The target is a winged helix domain-containing protein from Hymenobacter, annotated as conserved virulence factor B-like, and the sequence here may be just one domain of it. The site is mostly loops and neighbouring strands, and the binder is a 112-residue nanobody.

Target: MAQPAPGQRVTVYVYLDETTDRIVATAKWDRFLSEEPFPGQAGDEVKLFIAAETDLGYSAIVNGTHQGLLYYNEVFKPLRLGDTPTGYVRQVRPDGKLDISLQKLGYAEALDAAQVILDALRKANGSLPLSDKSEADDIYRRLGMSKKVFKKALGSLYKQGLVQLLPEQTRLVEGK

Starting nanobody: EVQLVESGGGLVQAGGSLRLSCVASGITLKGNILAWYRQPPGNERDWVATIRSGITWYADSVKGRFTVSRDNAKNTLYLQMNSLEPEDTATYYCWDGKYNIWGQGTLVTVSS

Co-folded model of the target and the binder:
Amino acid sequence: MAQPAPGQRVTVYVYLDETTDRIVATAKWDRFLSEEPFPGQAGDEVKLFIAAETDLGYSAIVNGTHQGLLYYNEVFKPLRLGDTPTGYVRQVRPDGKLDISLQKLGYAEALDAAQVILDALRKANGSLPLSDKSEADDIYRRLGMSKKVFKKALGSLYKQGLVQLLPEQTRLVEGK
Amino acid sequence: EVQLVESGGGLVQAGGSLRLSCVASGITLKGNILAWYRQPPGNERDWVATIRSGITWYADSVKGRFTVSRDNAKNTLYLQMNSLEPEDTATYYCWDGKYNIWGQGTLVTVSS
């Protein structure tokens, strides 16, 4: 087992070893979680503990009972080991592990769409001839998304201060 | 036979306190991951609190008001509920996460 580098943050489970009367810390915290089916379902609001970084994302303890994975491409703000954010169950895998999101179910689709809109704005020099009044066919042809998804993503971008909403166009906010 | 039996529910006025007990028979609770869930009338079951090896976890809605604990000698899981609110009205269930065993529940009704 590779040793952590100095200054590296590591999640450990701390317990009293009754054989040796010593306080013991172990990085194998996942052995102290339930192996039984998660008692909840997709959409549930859960409490997360960010326990480790993996190649795919953060490994998290969910409600103190189960392991979940929060993929890096679904994280839009910095997280640190030991953070305890609120999250949501995206799905319960057949193996009993959980896919987790920081956003409610359905909101992650809007965030993916938000990145598509931003990329299109940057490619079009900061302006798209699309608005919340645009026809669904026009939105789909230009961006590959439904009008419902477009309007939800556009609202999110506006609330974040990233775009300006004009009657017949959307513009990237200066410096974005 | 393996059983978890909850008790201590009842009618209480808002601001009041109750202590729920979950007594295990046929298994030993020591070392197990244990949790409380609740099911409000007409709603889905919600997670409330978890305890494992002295480490406790709480749903945001109950943190600071509820305390989960375990007495290994009595083989009993507890939930101390303080500052109760009408929104805490629910059937409360204990769950052993090692064996996936549920109790039958105890009803808590909080009146305004």

All structures and binding effects here come from scoring modelled interfaces, not from measurement. Numbering runs sequentially along each chain instead of following an antibody scheme.

At the start, the nanobody's CDR loops and framework share the interface. Its Ile33, Thr50, Trp57 and Trp95 gather around the target's Asn63–Thr65 stretch, its Tyr37, Trp95 and Trp102 lie against the target's Pro39, and its Asp60 forms a salt bridge with the target's Lys47. This design is the first baseline, and any variant that ranks better replaces it.

What does Ile33→Met + Trp57→Phe + Gly97→Leu do, with one mutation in each CDR? Computed binding drops sharply. In the baseline, Ile33 packs against the target's Leu33, Ser34 and Thr65, Trp57 covers its Phe49, Ile61, Asn63 and Gly64, and the backbone of Gly97 hydrogen-bonds to its Ser34. The variant has no reliable pose, so no single mutation can be blamed.

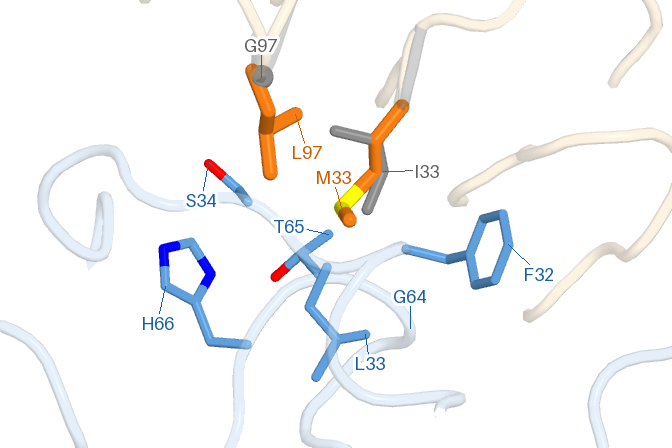
Ile33→Met and Gly97→Leu overlaid on the baseline pose near the target's Leu33, Ser34 and Thr65, with old side chains gray, new ones orange and target residues blue. In every panel, a dashed line is a polar contact in that particular model; only those that persist from model to model count as bonds in the text.

How about Trp57→Phe + Gly97→Thr + Lys98→Ser? This also ranks far worse, and the model cannot place it confidently. Lys98 in CDR3 only grazes the target's Glu36, so the other two positions have more contact at stake. Both trials shrink the ring at 57 and give 97 a side chain, leaving those effects entangled.

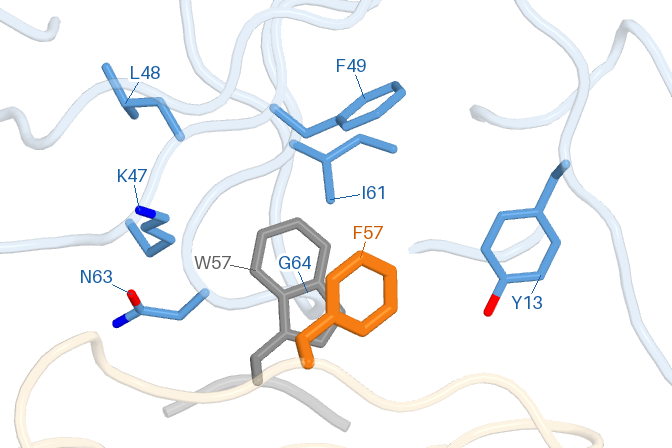
Trp57→Phe beside the target's Phe49, Ile61, Asn63 and Gly64.

What happens with Ser53→Asp in CDR2? Predicted affinity increases, and this becomes the baseline. Serine has no steady partner, whereas aspartate packs against the target's Tyr13 and hydrogen-bonds to it. A carboxylate is a good acceptor for a tyrosine hydroxyl, which may explain the gain. The nanobody's Lys30 also picks up a salt bridge with the target's Glu18.

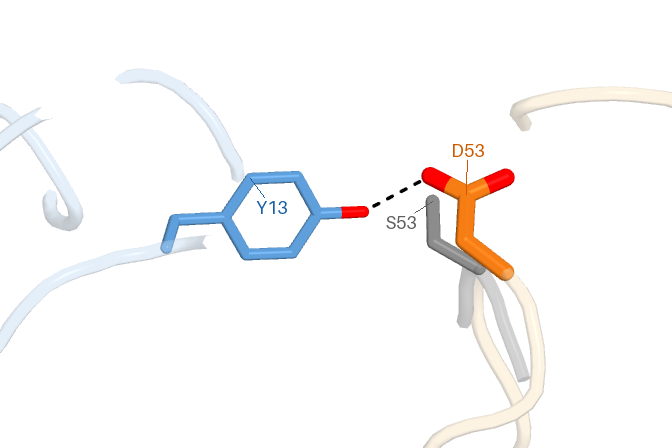
Ser53→Asp by the target's Tyr13, with the earlier nanobody overlaid on the new pose.

Where does Ile33→Ser + Asp53→Pro + Tyr58→Ile lead? The modelled interface deteriorates badly, leaving no dependable pose. Proline cannot reproduce aspartate's hydrogen bond to the target's Tyr13, and serine puts a polar group where Ile33 makes nonpolar contact. Either could matter, while Tyr58 in CDR2 has only a glancing contact with the target's Lys47 to lose.

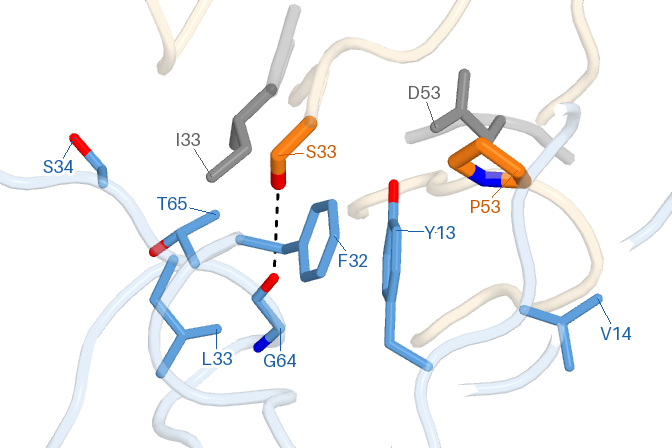
Ile33→Ser and Asp53→Pro near the target's Tyr13, Leu33, Ser34 and Thr65.

What is the effect of Trp57→Glu alone? By the model, the nanobody is much less likely to bind. Glutamate just brushes the target's Gly64, giving up the packing on Phe49, Ile61 and Asn63, and the nanobody's Arg52 loses its hydrogen bond to the backbone of the target's Phe32. A charged side chain seems a poor cover for this largely hydrophobic patch.

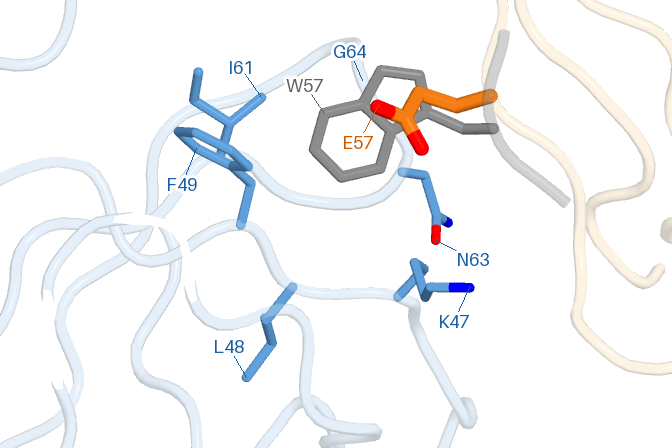
Trp57→Glu facing the target's Phe49, Ile61, Asn63 and Gly64.

How does Tyr58→Met + Gly97→Ser + Asn100→Tyr fare? It ranks far below the baseline. Met58 skims the target's Lys47 as tyrosine does, and Tyr100 in CDR3 keeps asparagine's contact with the target's Glu36 while adding Pro37. But Ser97 lacks glycine's backbone hydrogen bond to the target's Ser34, and the nanobody's Trp95 loses the packing it has in this baseline on the target's His66. These losses may outweigh the extra contact.

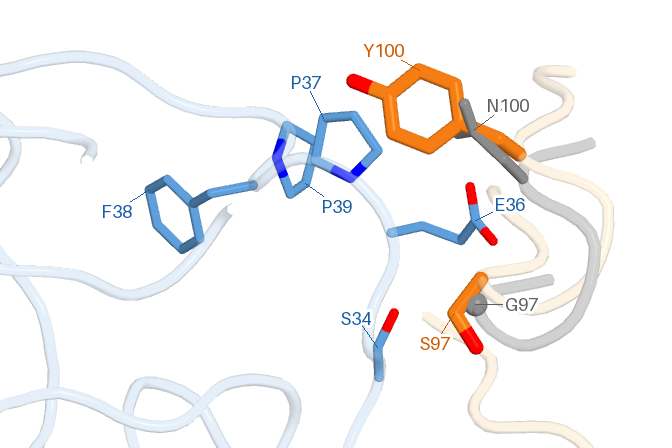
Asn100→Tyr and Gly97→Ser alongside the target's Ser34, Glu36 and Pro37.

And Asn100→Ile on its own? Computed binding falls steeply, and no trustworthy pose emerges. Asparagine rests against the target's Glu36, a modest contact that hardly explains so large an effect. A branched, hydrophobic side chain may sit badly beside that acid, or may distort CDR3.

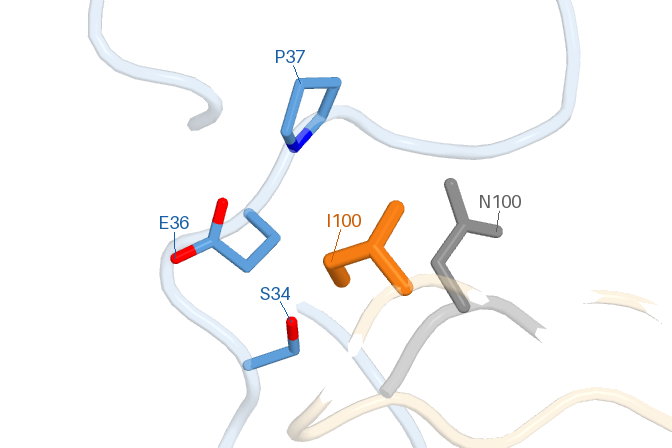
Asn100→Ile near the target's Ser34, Glu36 and Pro37.

What comes of Trp95→Lys in CDR3? Predicted affinity decreases greatly. The tryptophan spans the target's Pro39, Thr65 and His66, bridging two separate stretches of chain, and without it the model finds no convincing pose. A thin, charged lysine probably cannot replace that broad, flat surface.

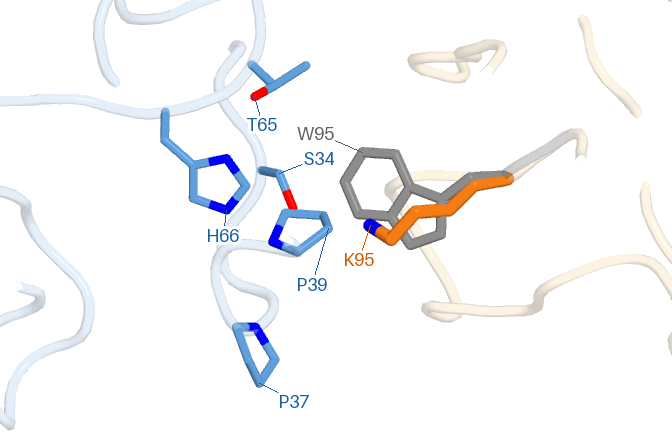
Trp95→Lys overlaid on the baseline pose among the target's Pro39, Thr65 and His66.

What does the model make of Lys30→Glu + Arg52→Tyr + Tyr99→Pro? The modelled interface is much poorer. Reversing the charge at 30 in CDR1 removes the salt bridge with the target's Glu18. Tyr52 in CDR2 still packs on the target's Phe32, but loses arginine's contact with Tyr13 and its hydrogen bonds to both. Pro99 gives up a faint touch on the target's Glu36. The nanobody's Asp53 hydrogen bond and Ile55 packing to the target's Tyr13 go too, as does Ile33's contact with Ser34, suggesting this whole side loosens.

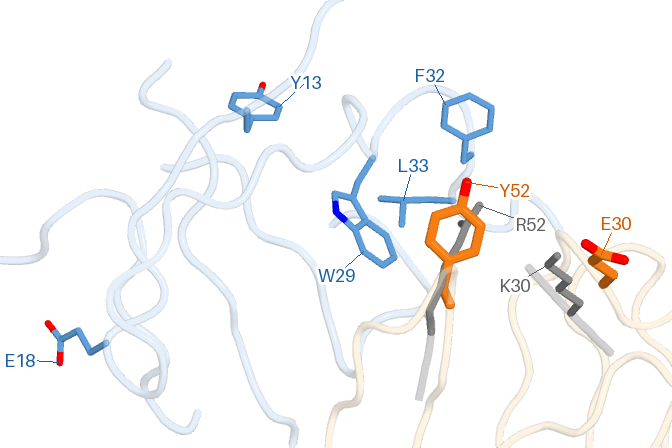
Arg52→Tyr and Lys30→Glu with the target's Tyr13, Glu18 and Phe32.

How does Ile33→Val + Gly97→Pro + Tyr99→Phe compare? It ranks far worse and cannot be posed with confidence. Valine and phenylalanine are conservative substitutions, but proline restricts the backbone and has no amide hydrogen. It could upset Gly97's hydrogen bond to the target's Ser34, though the trial does not isolate this.

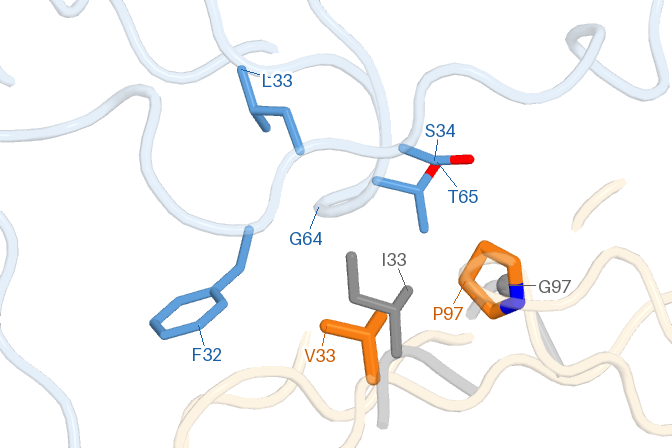
Ile33→Val and Gly97→Pro near the target's Leu33, Ser34 and Thr65.

What about Gly31→Asn + Arg52→Leu + Asn100→Gly? This variant is more likely to bind, by the model, and all three mutations enter the baseline. Leu52 keeps arginine's packing on the target's Tyr13 and Phe32 without the hydrogen bonds, so a compact hydrophobic side chain appears sufficient against those rings. Asn31 in CDR1, like the glycine before it, has no steady partner, and Gly100 only grazes the target's Glu36. With no contact gained, the improvement is not readily explained.

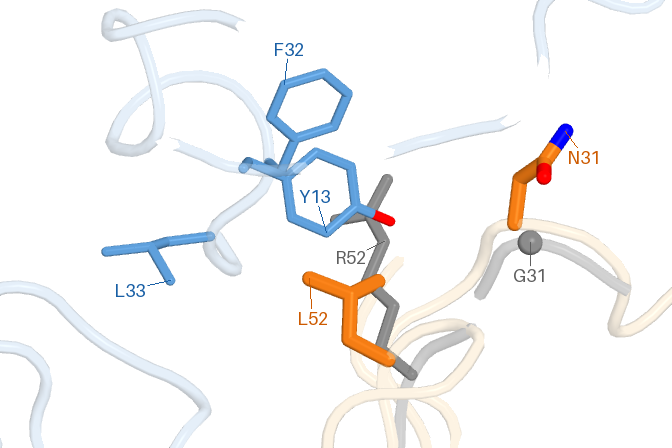
Arg52→Leu and Gly31→Asn near the target's Tyr13, Phe32 and Leu33.

What follows from Thr50→Ser + Leu52→Ala + Gly100→Arg? Computed binding goes down heavily, with no reliable pose. Thr50 in CDR2 hydrogen-bonds to the backbone of the target's Asn63 and packs on its Gly64 and Thr65, and serine keeps the hydroxyl but drops the methyl. Alanine offers less to the target's Tyr13 and Phe32. Arginine could in principle pair with the target's Glu36, but any such benefit fails to offset the rest.

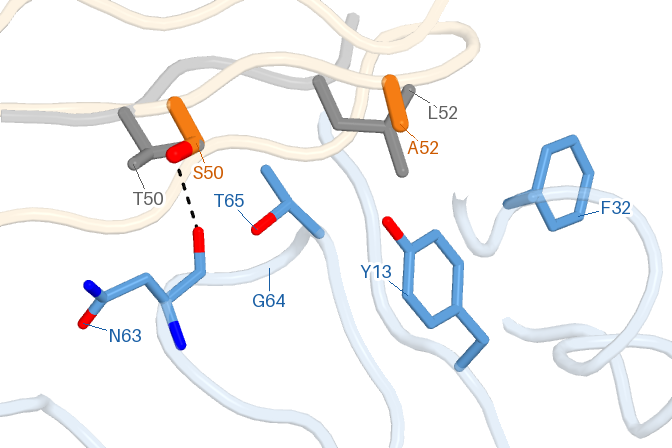
Thr50→Ser and Leu52→Ala by the target's Tyr13, Phe32, Asn63 and Thr65.

How does Ile33→His + Thr50→Ile + Trp57→Tyr turn out? Predicted affinity is far lower, and the pose is uncertain. Isoleucine removes the hydroxyl at 50, histidine brings a polar ring near the target's Thr65, and tyrosine replaces a tryptophan that now packs on just the target's Asn63 and Gly64. All three face the same short stretch, so their effects cannot be separated.

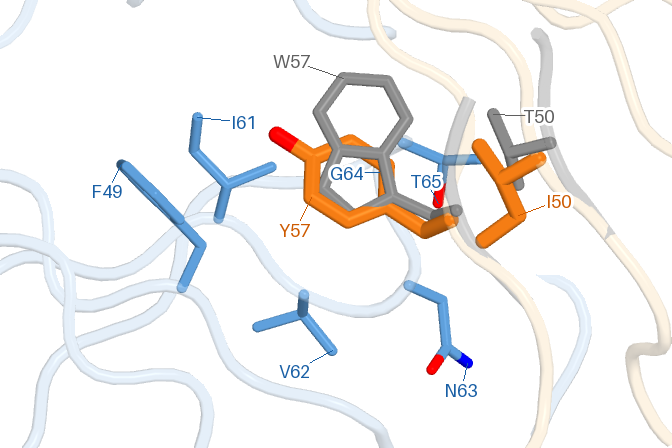
Trp57→Tyr and Thr50→Ile overlaid on the baseline pose along the target's Asn63, Gly64 and Thr65.

What does Ile33→Asp + Leu52→Pro + Tyr58→Lys bring? The modelled interface deteriorates severely, and no pose is dependable. Aspartate puts a charge where isoleucine meets the target's Leu33, Ser34 and Thr65. Proline may bend CDR2 away from the target's Tyr13 and Phe32, and lysine sets a like charge near its Lys47. Any of these could contribute.

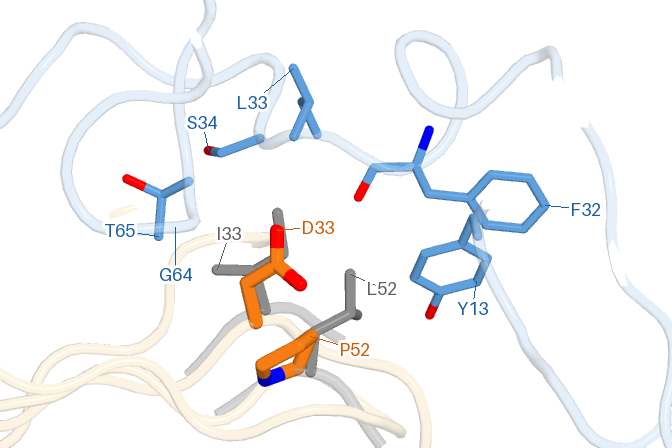
Ile33→Asp and Leu52→Pro near the target's Tyr13, Phe32, Leu33 and Thr65.

And what of Lys30→Arg + Ile33→Ala + Trp57→Phe? It ranks better and becomes the baseline. The pose shifts: Ala33 retains only the target's Thr65, while Phe57 trades Asn63 for the target's Trp29, Phe49 and Ile61, keeping Gly64. The nanobody's Leu52 gains the target's Trp29 and Leu33, Asn31 meets its Phe32, and Ile55 leaves its Tyr13. Arg30 has no steady partner, though lysine's contact with the target's Glu18 has already faded.

Smaller side chains at 33 and 57 may let CDR2 settle onto a broader hydrophobic surface. Yet Trp57→Phe also appears in two variants that rank far worse, both altering Gly97, so its value may depend on its company.

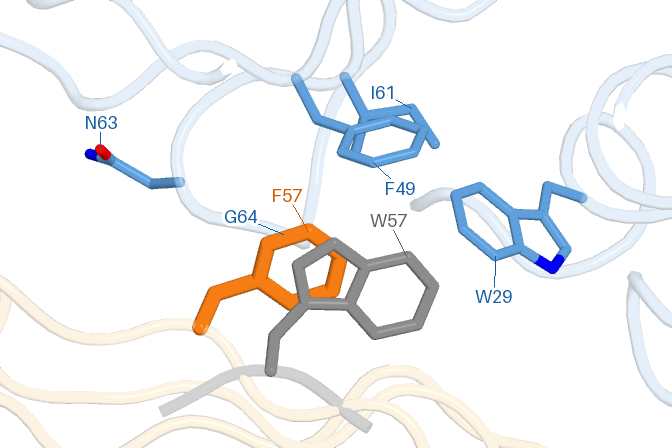
Trp57→Phe among the target's Trp29, Phe49, Ile61 and Gly64.

That design is the best overall, with a confidently modelled interface, and it ranks far better than the start. It carries Lys30→Arg + Gly31→Asn + Ile33→Ala + Arg52→Leu + Ser53→Asp + Trp57→Phe + Asn100→Gly.

Final nanobody: EVQLVESGGGLVQAGGSLRLSCVASGITLRNNALAWYRQPPGNERDWVATILDGITFYADSVKGRFTVSRDNAKNTLYLQMNSLEPEDTATYYCWDGKYGIWGQGTLVTVSS

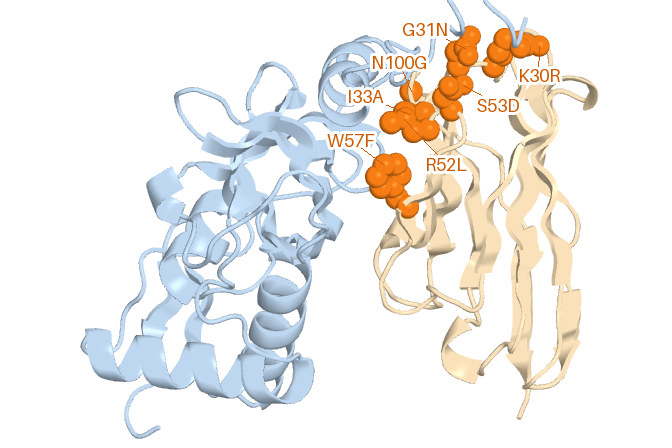
The whole final complex, with the target pale blue, the nanobody pale orange and side chains that differ from the start as orange spheres.

For this target, the predictions favor hydrophobic CDR2 side chains (Leu52, Ile55 and an aromatic at 57) over the target's Trp29, Phe32, Leu33, Phe49 and Ile61, with a small alanine at 33 in this pose. They favor a broad ring at 95, joining the nanobody's Tyr37 and Trp102 around the target's Pro39. The polar anchors that persist are Thr50 and Trp47 to the backbone of the target's Asn63, Asp60 to its Lys47, and Gly97's backbone to its Ser34. Asp53 helps when introduced, although its contact with the target's Tyr13 is absent from the final interface.

The clearest things to avoid, each tested alone, are glutamate at 57, lysine at 95 and isoleucine at 100. Every variant that replaces Gly97, Thr50 or Tyr58 also ranks far worse, but always alongside other mutations, so keeping them is a more tentative preference.